# Mutating a nanobody against human Protein C10

Our target was human Protein C10: ASASTQPAALSAEQAKVVLAEVIQAFSAPENAVRMDEARDNACNDMGKMLQFVLPVATQIQQEVIKAYGFSCDGEGVLKFARLVKSYEAQDPEIASLSGKLKALFLPPMTLPPHGPAAGGSVAAS

Our starting binder was this nanobody: QLQLVESGGGLVQAGGSMRLSCAASRNADDYFWGWHRQAPGKQRELVAKIAGDRAEYADSVKGRFTISRDNTKNTVYLQMNSLKVEDTAVYYCAAMDFLLYELYWGQGTQVTVSS

Structure prediction before any mutation:
Amino acid sequence: ASASTQPAALSAEQAKVVLAEVIQAFSAPENAVRMDEARDNACNDMGKMLQFVLPVATQIQQEVIKAYGFSCDGEGVLKFARLVKSYEAQDPEIASLSGKLKALFLPPMTLPPHGPAAGGSVAAS
Amino acid sequence: QLQLVESGGGLVQAGGSMRLSCAASRNADDYFWGWHRQAPGKQRELVAKIAGDRAEYADSVKGRFTISRDNTKNTVYLQMNSLKVEDTAVYYCAAMDFLLYELYWGQGTQVTVSS
């Protein structure tokens, strides 16, 4: 629902504050559990990742960004995402924060799995 | 929007190799990429995905398939080696941006592995 909200015209500095708060919200234990469950339900299918992860990620983001004038729905989250995207090219700190947020939807960064030629080869090199 | 065009599929003998390509119609550097396949009568399954320079694979293809990307060409590849008859499927390229809630699919390319 659109209460009497301001347009989402945050400055780059305000966007950084909001991004940091959103990222912190994903770290809260209850939200981390919700995200883990969503990823498990996705069964390594990108369509299911969107189906199961998106609603949880949207709810977590909504809880934060509503305080900054974004509507409490998926449209609000999309407007926030577009605002962030509009600053990424010109603000390295926003690009960095945006990257951290994107990584929360992916498996943790680990060493890559084997290439096709790595079968019987051993070794530490 | 974003269009994905797969190429490189066809008929190959078991034990052979084949490389699939997926060309994006515009810059998609921020997207997560994946190759899925769907064999007749089976559910679609993700076989390889790449985000940044991190690649992950389904157990059924580990050691045989390699996903890679060339951002200068907006193209993602799937190198398939040591192909088996059970690799026969339509292969689909997918690209996703979670921040923009965008998911795009190619139309698929048939890979047929004959014994």
């Amino acid at each position: 629902a659109s209460a009497s909200t301001q347009p989402a015209a945050l400055s780059a500095e305000q966007a950084k504050v909001v991004l940091a708060e959103v990222i912190q919200a994903f770290s809260a234990p209850e939200n981390a559990v919700r995200m883990d469950e969503a990823r498990d339900n996705a069964c390594n299918d990108m369509g299911k990742m969107l189906q199961f992860v998106l609603p949880v990620a949207t709810q977590i983001q909504q809880e934060v960004i509503k305080a900054y004038g974004f509507s409490c729905d998926g449209e609000g989250v999309l407007k926030f995402a577009r605002l962030v995207k509009s600053y990424e090219a010109q603000d390295p700190e926003i690009a960095s924060l945006s990257g951290k947020l994107k990584a929360l939807f992916l498996p943790p960064m680990t060493l890559p799995p084997h290439g096709p030629a790595a079968g019987g080869s051993v070794a530490a090199s | 929007q974003l269009q994905l065009v797969e190429s490189g599929g066809g008929l190959v003998q078991a034990g052979g190799s084949m490389r699939l390509s997926c060309a994006a119609s515009r810059n998609a550097d921020d997207y997560f990429w994946g190759w899925h396949r769907q064999a007749p009568g089976k559910q679609r399954e993700l076989v390889a995905k790449i985000a940044g320079d991190r690649a992950e694979y389904a157990d059924s293809v580990k050691g045989r398939f390699t996903i890679s990307r060339d951002n200068t060409k907006n193209t993602v590849y799937l190198q398939m080696n040591s192909l088996k008859v059970e690799d026969t499927a339509v292969y689909y390229c997918a690209a996703m941006d979670f921040l923009l809630y965008e998911l795009y699919w190619g139309q698929g390319t048939q890979v047929t592995v004959s014994s």

The site was mostly helical, with hydrophobic target residues such as Met46, Leu54 and Phe105 alongside charged ones such as Lys85 and Lys102. The nanobody met it with CDR1, CDR3 and part of its framework. Residues are numbered sequentially along each chain, not by an antibody scheme.

Every structure and every change in binding came from computation, not measurement. Each variant was built on the best design so far, which we'll call the template.

## F32P

With the starting template as the baseline, F32P lowered predicted affinity. In CDR1, Phe32 had rested against the target's Lys102 and Leu106, and with proline the binder could not be placed reliably. Proline removes the aromatic ring and restricts the backbone, and either could have mattered. We kept the template.

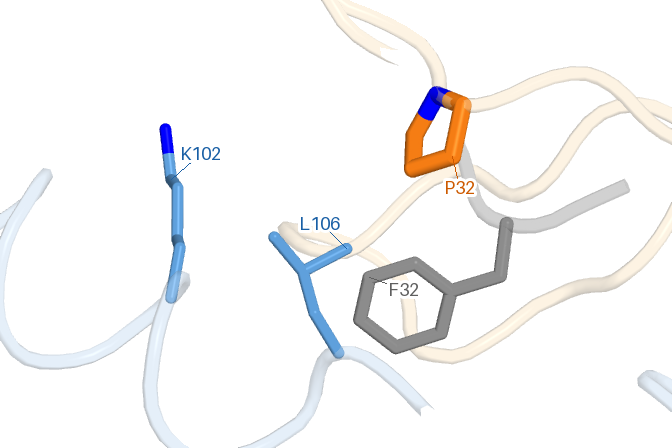
F32P near target Lys102 and Leu106, with the old side chain gray, the new one orange and target residues blue. Dashes in these pictures mark polar contacts in a single prediction; the text goes by what most predictions agree on, which may be fewer bonds.

## G52D+E56D+M96F

Modelling G52D+E56D+M96F suggested better binding. The pose shifted, and CDR3 position 96 went from touching target Met46 and Met49 to touching Met49 and Leu54. In CDR2, Asp52 grazed target Gly99 and Asp56 met Met109. An aromatic ring plausibly suited the hydrophobic patch, though no mutation could claim the credit alone. This variant became the template.

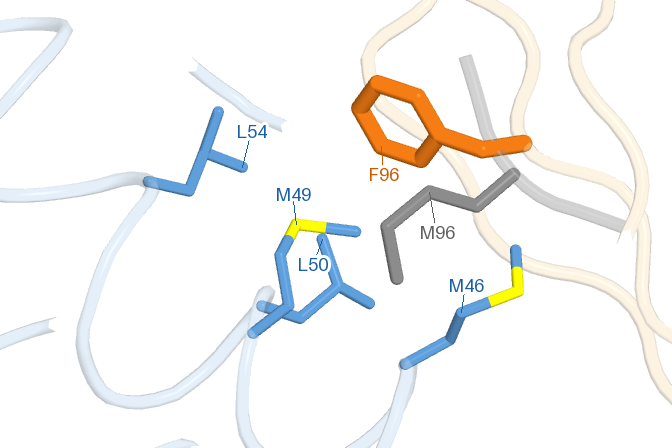
M96F beside target Met46, Met49, Leu50 and Leu54.

## A28V+F96M+L103A

Carrying A28V+F96M+L103A, the binder was greatly impaired in predicted binding, and we dropped it. No dependable pose emerged. Ala28 in CDR1 had lacked a steady contact, but Phe96 and Leu103 in CDR3 had together covered target Met46, Met49, Leu50 and Leu54. Shrinking both probably left that patch poorly filled.

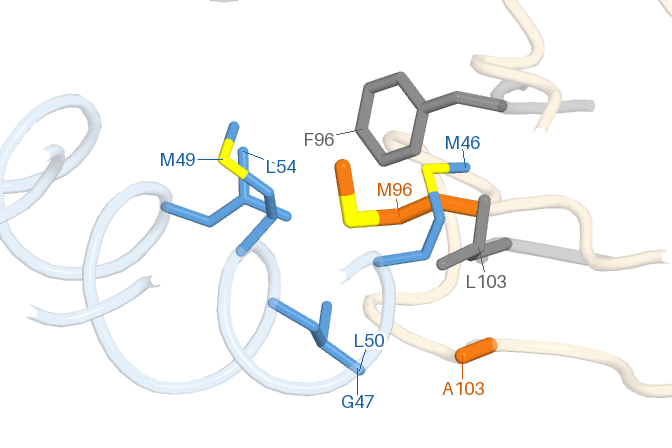
F96M+L103A with target Met46, Met49, Leu50 and Leu54.

## D56E

Introducing D56E left predicted binding about the same. Either acid at this CDR2 position lay against target Met109, so the extra methylene seemed unimportant, although the binder's Leu46 lost target Pro107 and its Phe96 lost Leu54. The template kept Asp56.

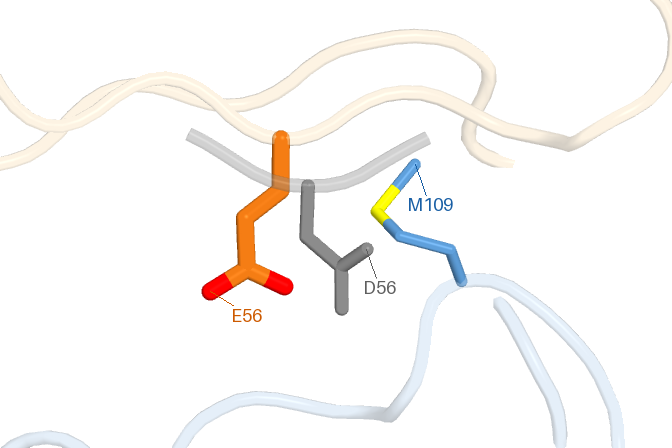
D56E next to target Met109.

## F32L+F98Y+Y101T

The takeaway for F32L+F98Y+Y101T was that predicted binding held steady. Leu32 retained target Leu106, and in CDR3, Tyr98 kept a ring against target Lys102 and Phe105. Thr101 touched only target Leu54, giving up Val77, Leu78, Phe105 and a hydrogen bond to Gln61. New contacts, including a salt bridge from binder Asp52 to Lys102, may have compensated. The template stood.

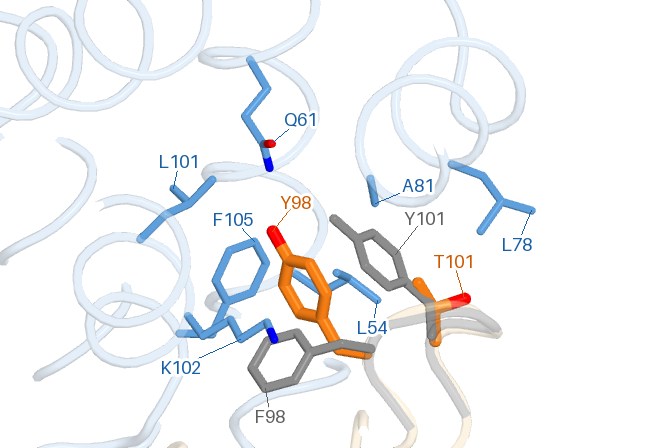
Y101T+F98Y among target Leu54, Gln61, Leu78, Lys102 and Phe105.

## A51L+L99D+L100D

A51L+L99D+L100D was expected to improve binding greatly, and it became the template. In CDR2, Ala51 had only brushed target Leu106, whereas Leu51 nestled against both Leu106 and Lys102, plausibly filling a gap. In CDR3, Asp99 gave up target Ala81 and Arg82 but formed a salt bridge with Lys85, while position 100 stayed at the fringe of Leu78. This variant alone could not separate their contributions.

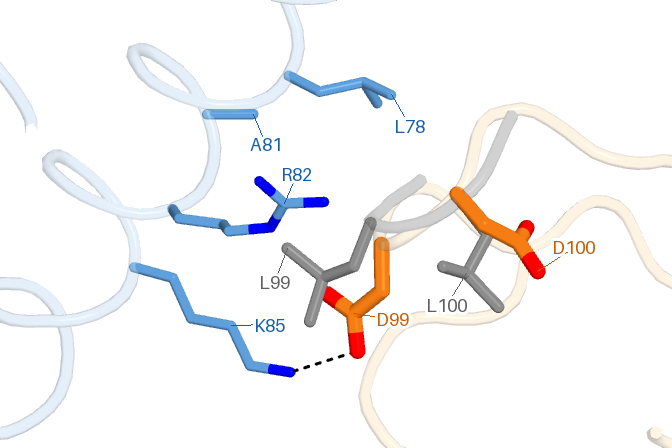
L99D+L100D facing target Leu78, Ala81, Arg82 and Lys85.

## Y101R

Against the new template, Y101R lowered predicted affinity and was set aside. Tyr101 had lain among target Leu54, Thr58, Val77, Leu78 and Phe105. Arginine made a hydrogen bond to Gln61 but lost Thr58 and Val77. Since neutral threonine had been tolerated in combination, the likelier cost was a charge in largely hydrophobic surroundings.

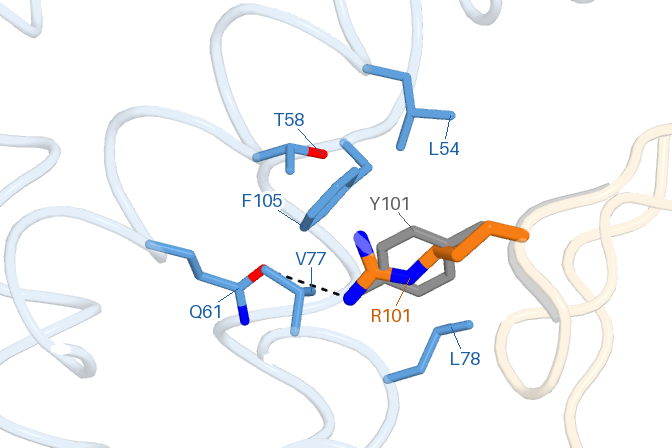
Y101R amid target Leu54, Thr58, Gln61, Val77, Leu78 and Phe105.

## G34R+A95F+F98E

The calculations for G34R+A95F+F98E suggested far poorer binding, with no trustworthy pose. Gly34 in CDR1 and Ala95 in CDR3 had skimmed target Met46, and bulky replacements may not have fitted. Glu98 also removed the ring that had met target Lys102 and Phe105. We carried none forward.

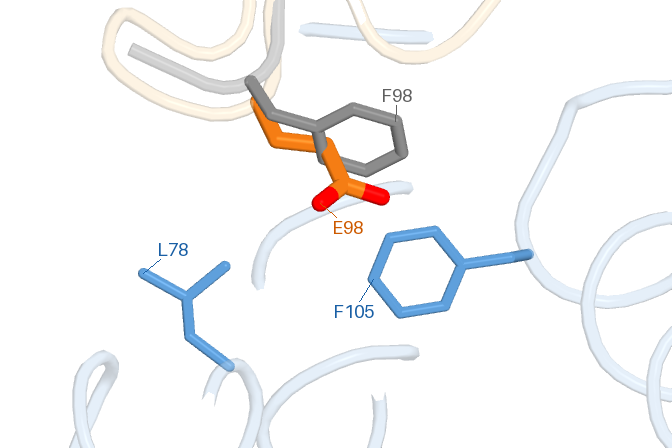
F98E near target Leu78 and Phe105, with the old binder laid onto the new pose.

## L51D+Y57F+D99Q

With L51D+Y57F+D99Q, the binder fell behind the template in predicted binding and was discarded. Asp51 lost leucine's close fit against target Lys102 and Leu106, a plausible cost. Gln99 exchanged the salt bridge to target Lys85 for a backbone hydrogen bond to Arg82, while CDR2 position 57 still hardly reached Met109.

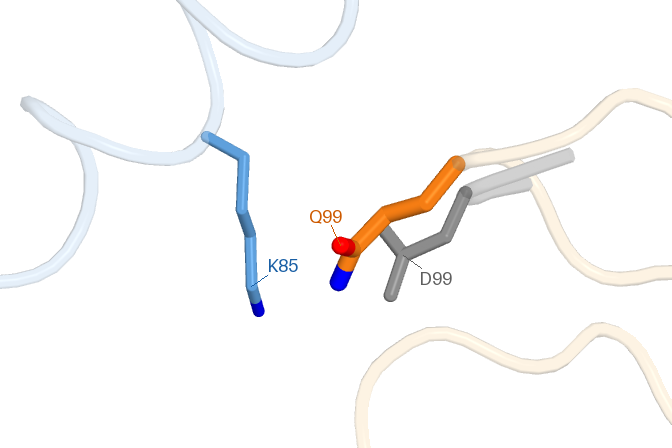
D99Q beside target Lys85.

## F32L+D56E+D100L

Introducing F32L+D56E+D100L left modelled binding essentially intact. Leu32 held target Met46 and Leu106 while releasing Met49 and Pro107, and Glu56 stayed on target Met109. Position 100 scarcely met target Leu78 as either aspartate or leucine, which suggested it contributed little. The template was unchanged.

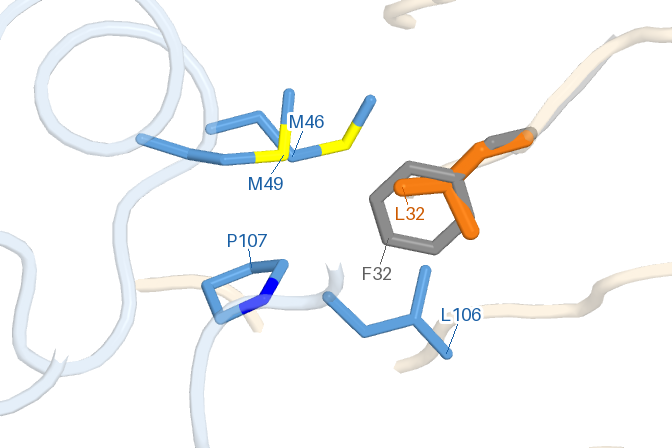
F32L with target Met46, Met49, Leu106 and Pro107.

## Y57W+F98E+D100V

For Y57W+F98E+D100V, the message was that predicted binding deteriorated sharply. Trp57 reached target Val122, Val100 met Leu78, and Glu98 formed a salt bridge with Lys102. But position 98 lost target Phe105, the pose moved, and framework Leu46 came away from target Asn44 and Met46. The losses apparently outweighed the gains, and we kept the template.

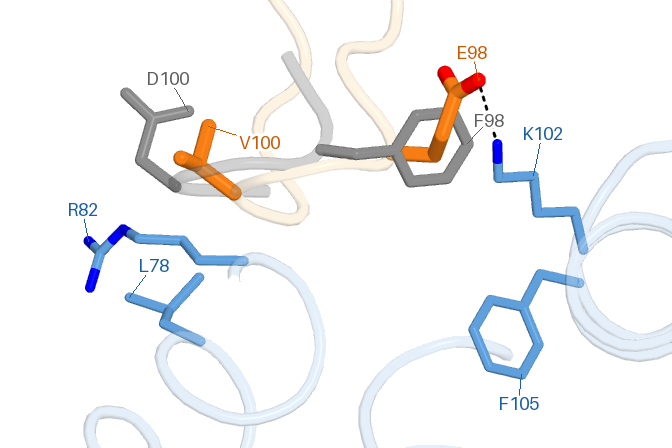
F98E+D100V against target Leu78, Arg82, Lys102 and Phe105.

## Y57F+A58I+D100Y

Y57F+A58I+D100Y was expected to weaken binding and was not retained. All three positions made only glancing contacts before and after, so these did not explain the result. Nearby in CDR2, Lys49 switched its hydrogen bond from the backbone of target Pro107 to that of Pro108, hinting at an indirect effect.

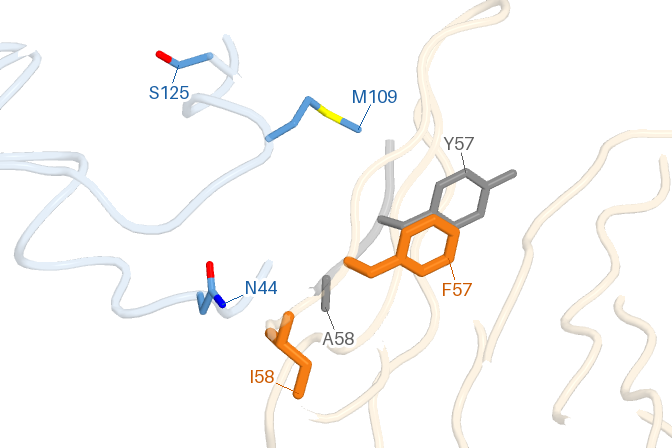
A58I+Y57F near target Asn44, Met109 and Ser125.

## F98E

Relative to the template, F98E alone greatly lowered predicted affinity. Glutamate again formed a salt bridge with target Lys102 and lost Phe105, while the binder's Phe32 slipped off target Met46, Met49 and Pro107. With the mutation isolated, we could infer that the charge pair was a poor substitute for aromatic packing. Phe98 stayed.

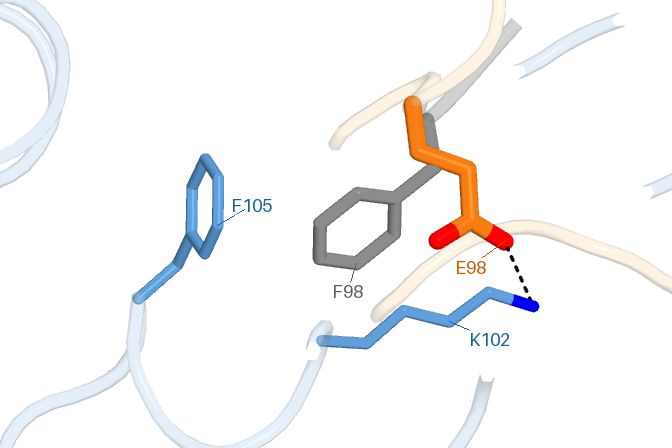
F98E alongside target Lys102 and Phe105.

## D56E on the later template

Modelling D56E on this template suggested roughly unchanged binding. Glutamate preserved the contact with target Met109, and added hydrogen bonds from CDR3 to target Arg82 and Gln61 brought no clear benefit. We stayed with Asp56.

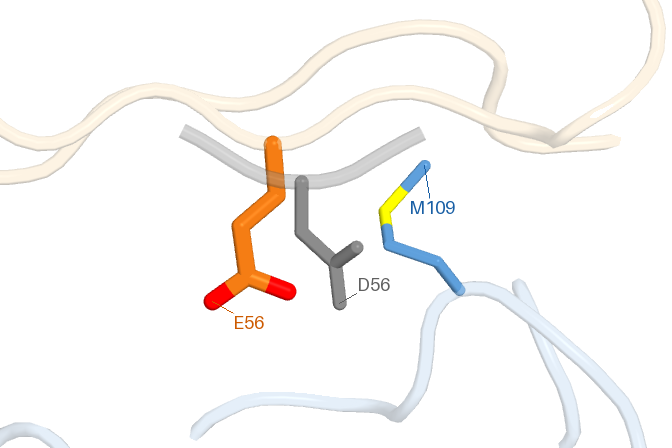
D56E beside target Met109.

## D99L

Carrying D99L, the binder improved in predicted binding and became the template. The restored leucine gave up the salt bridge to target Lys85, but lay along Ala81, Arg82 and Lys85, with a backbone hydrogen bond to Arg82. Binder Tyr101 also regained its hydrogen bond to Gln61. Lysine and arginine have long hydrocarbon stems, which may be why this positively charged patch favored leucine over an acid.

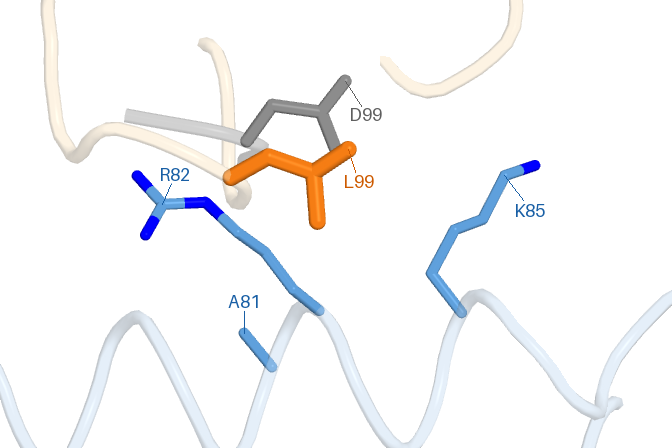
D99L facing target Ala81, Arg82 and Lys85.

## F32M+G34Y+A58T

Introducing F32M+G34Y+A58T lowered predicted binding severely and left the pose uncertain. Phe32 had spanned target Met46, Met49, Leu106 and Pro107, while Gly34 and Ala58 had only marginal contacts. Both variants that enlarged Gly34 lacked a reliable pose, suggesting crowding, though neither isolated it. The template stood.

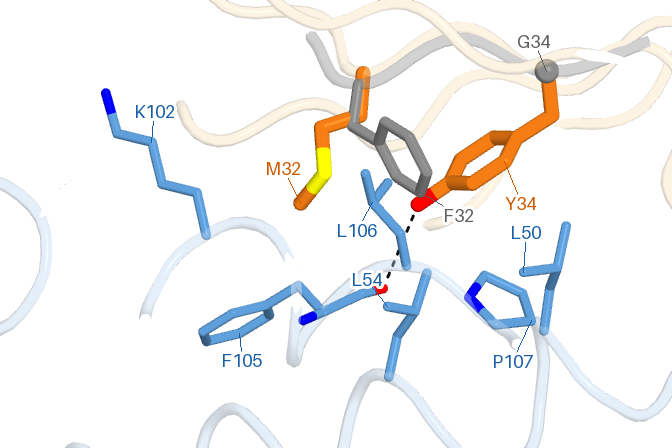
F32M+G34Y near target Leu50, Leu54, Phe105, Leu106 and Pro107, with the old binder laid onto the new pose.

## D30Q

The takeaway for D30Q was that computed binding held about level. In CDR1, Asp30 had formed a salt bridge with target Lys85 while sitting near the like-charged Glu88. Gln30 made no stable contact, but the binder's Asp29 took over the bridge, perhaps offsetting the loss. We kept Asp30.

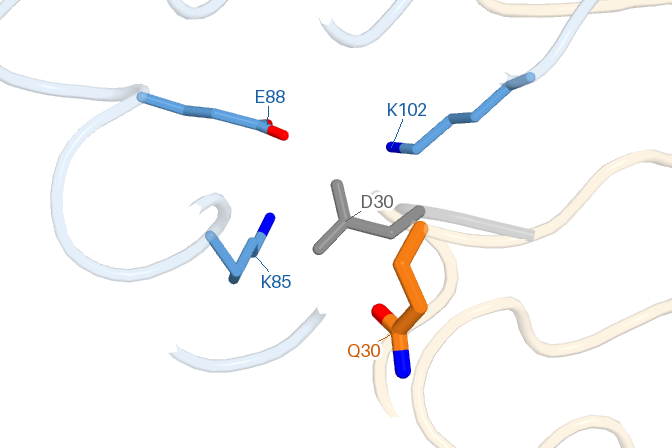
D30Q near target Lys85, Glu88 and Lys102.

## G52D+E56D+M96F+A51L+L100D

The best design overall came from the D99L variant. It differed from the start by these five mutations and was predicted to bind far better, with a confidently modelled interface.

Its sequence was: QLQLVESGGGLVQAGGSMRLSCAASRNADDYFWGWHRQAPGKQRELVAKILDDRADYADSVKGRFTISRDNTKNTVYLQMNSLKVEDTAVYYCAAFDFLDYELYWGQGTQVTVSS

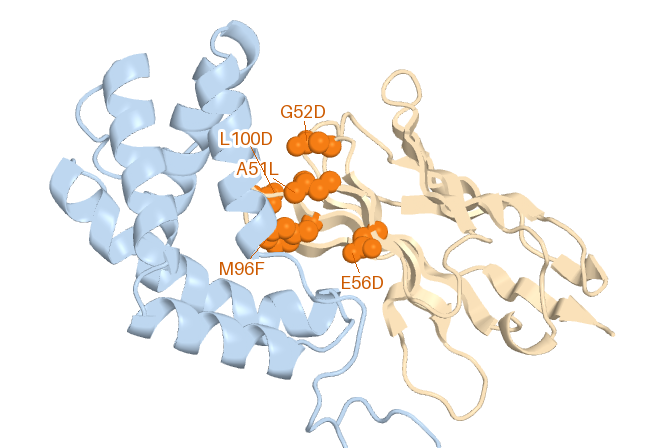
The final complex, with the target pale blue, the binder pale orange and side chains that differ from the start as orange spheres.

So what did this target want? The predictions favored broad hydrophobic coverage, led by CDR3. That meant an aromatic ring at binder position 98 against target Lys102 and Phe105, leucine at 99 along Ala81, Arg82 and Lys85, and an uncharged residue such as tyrosine at 101.

Less directly, combined mutations supported large hydrophobic side chains at binder positions 96 and 103, over target Met46, Met49, Leu50 and Leu54, and leucine at 51, against Lys102 and Leu106. Position 32 accepted phenylalanine or leucine, and 56 took either acid. Framework His36, Arg44 and Leu46 completed the interface around target Asn44, Asp45 and Met46, but were never varied.

The predictions disfavored proline at 32, arginine at 101 and, more tentatively, bulk at 34 or an acid at 51. Above all, at 98 and 99, they favored keeping hydrophobic contact over trading it for a salt bridge to a nearby lysine.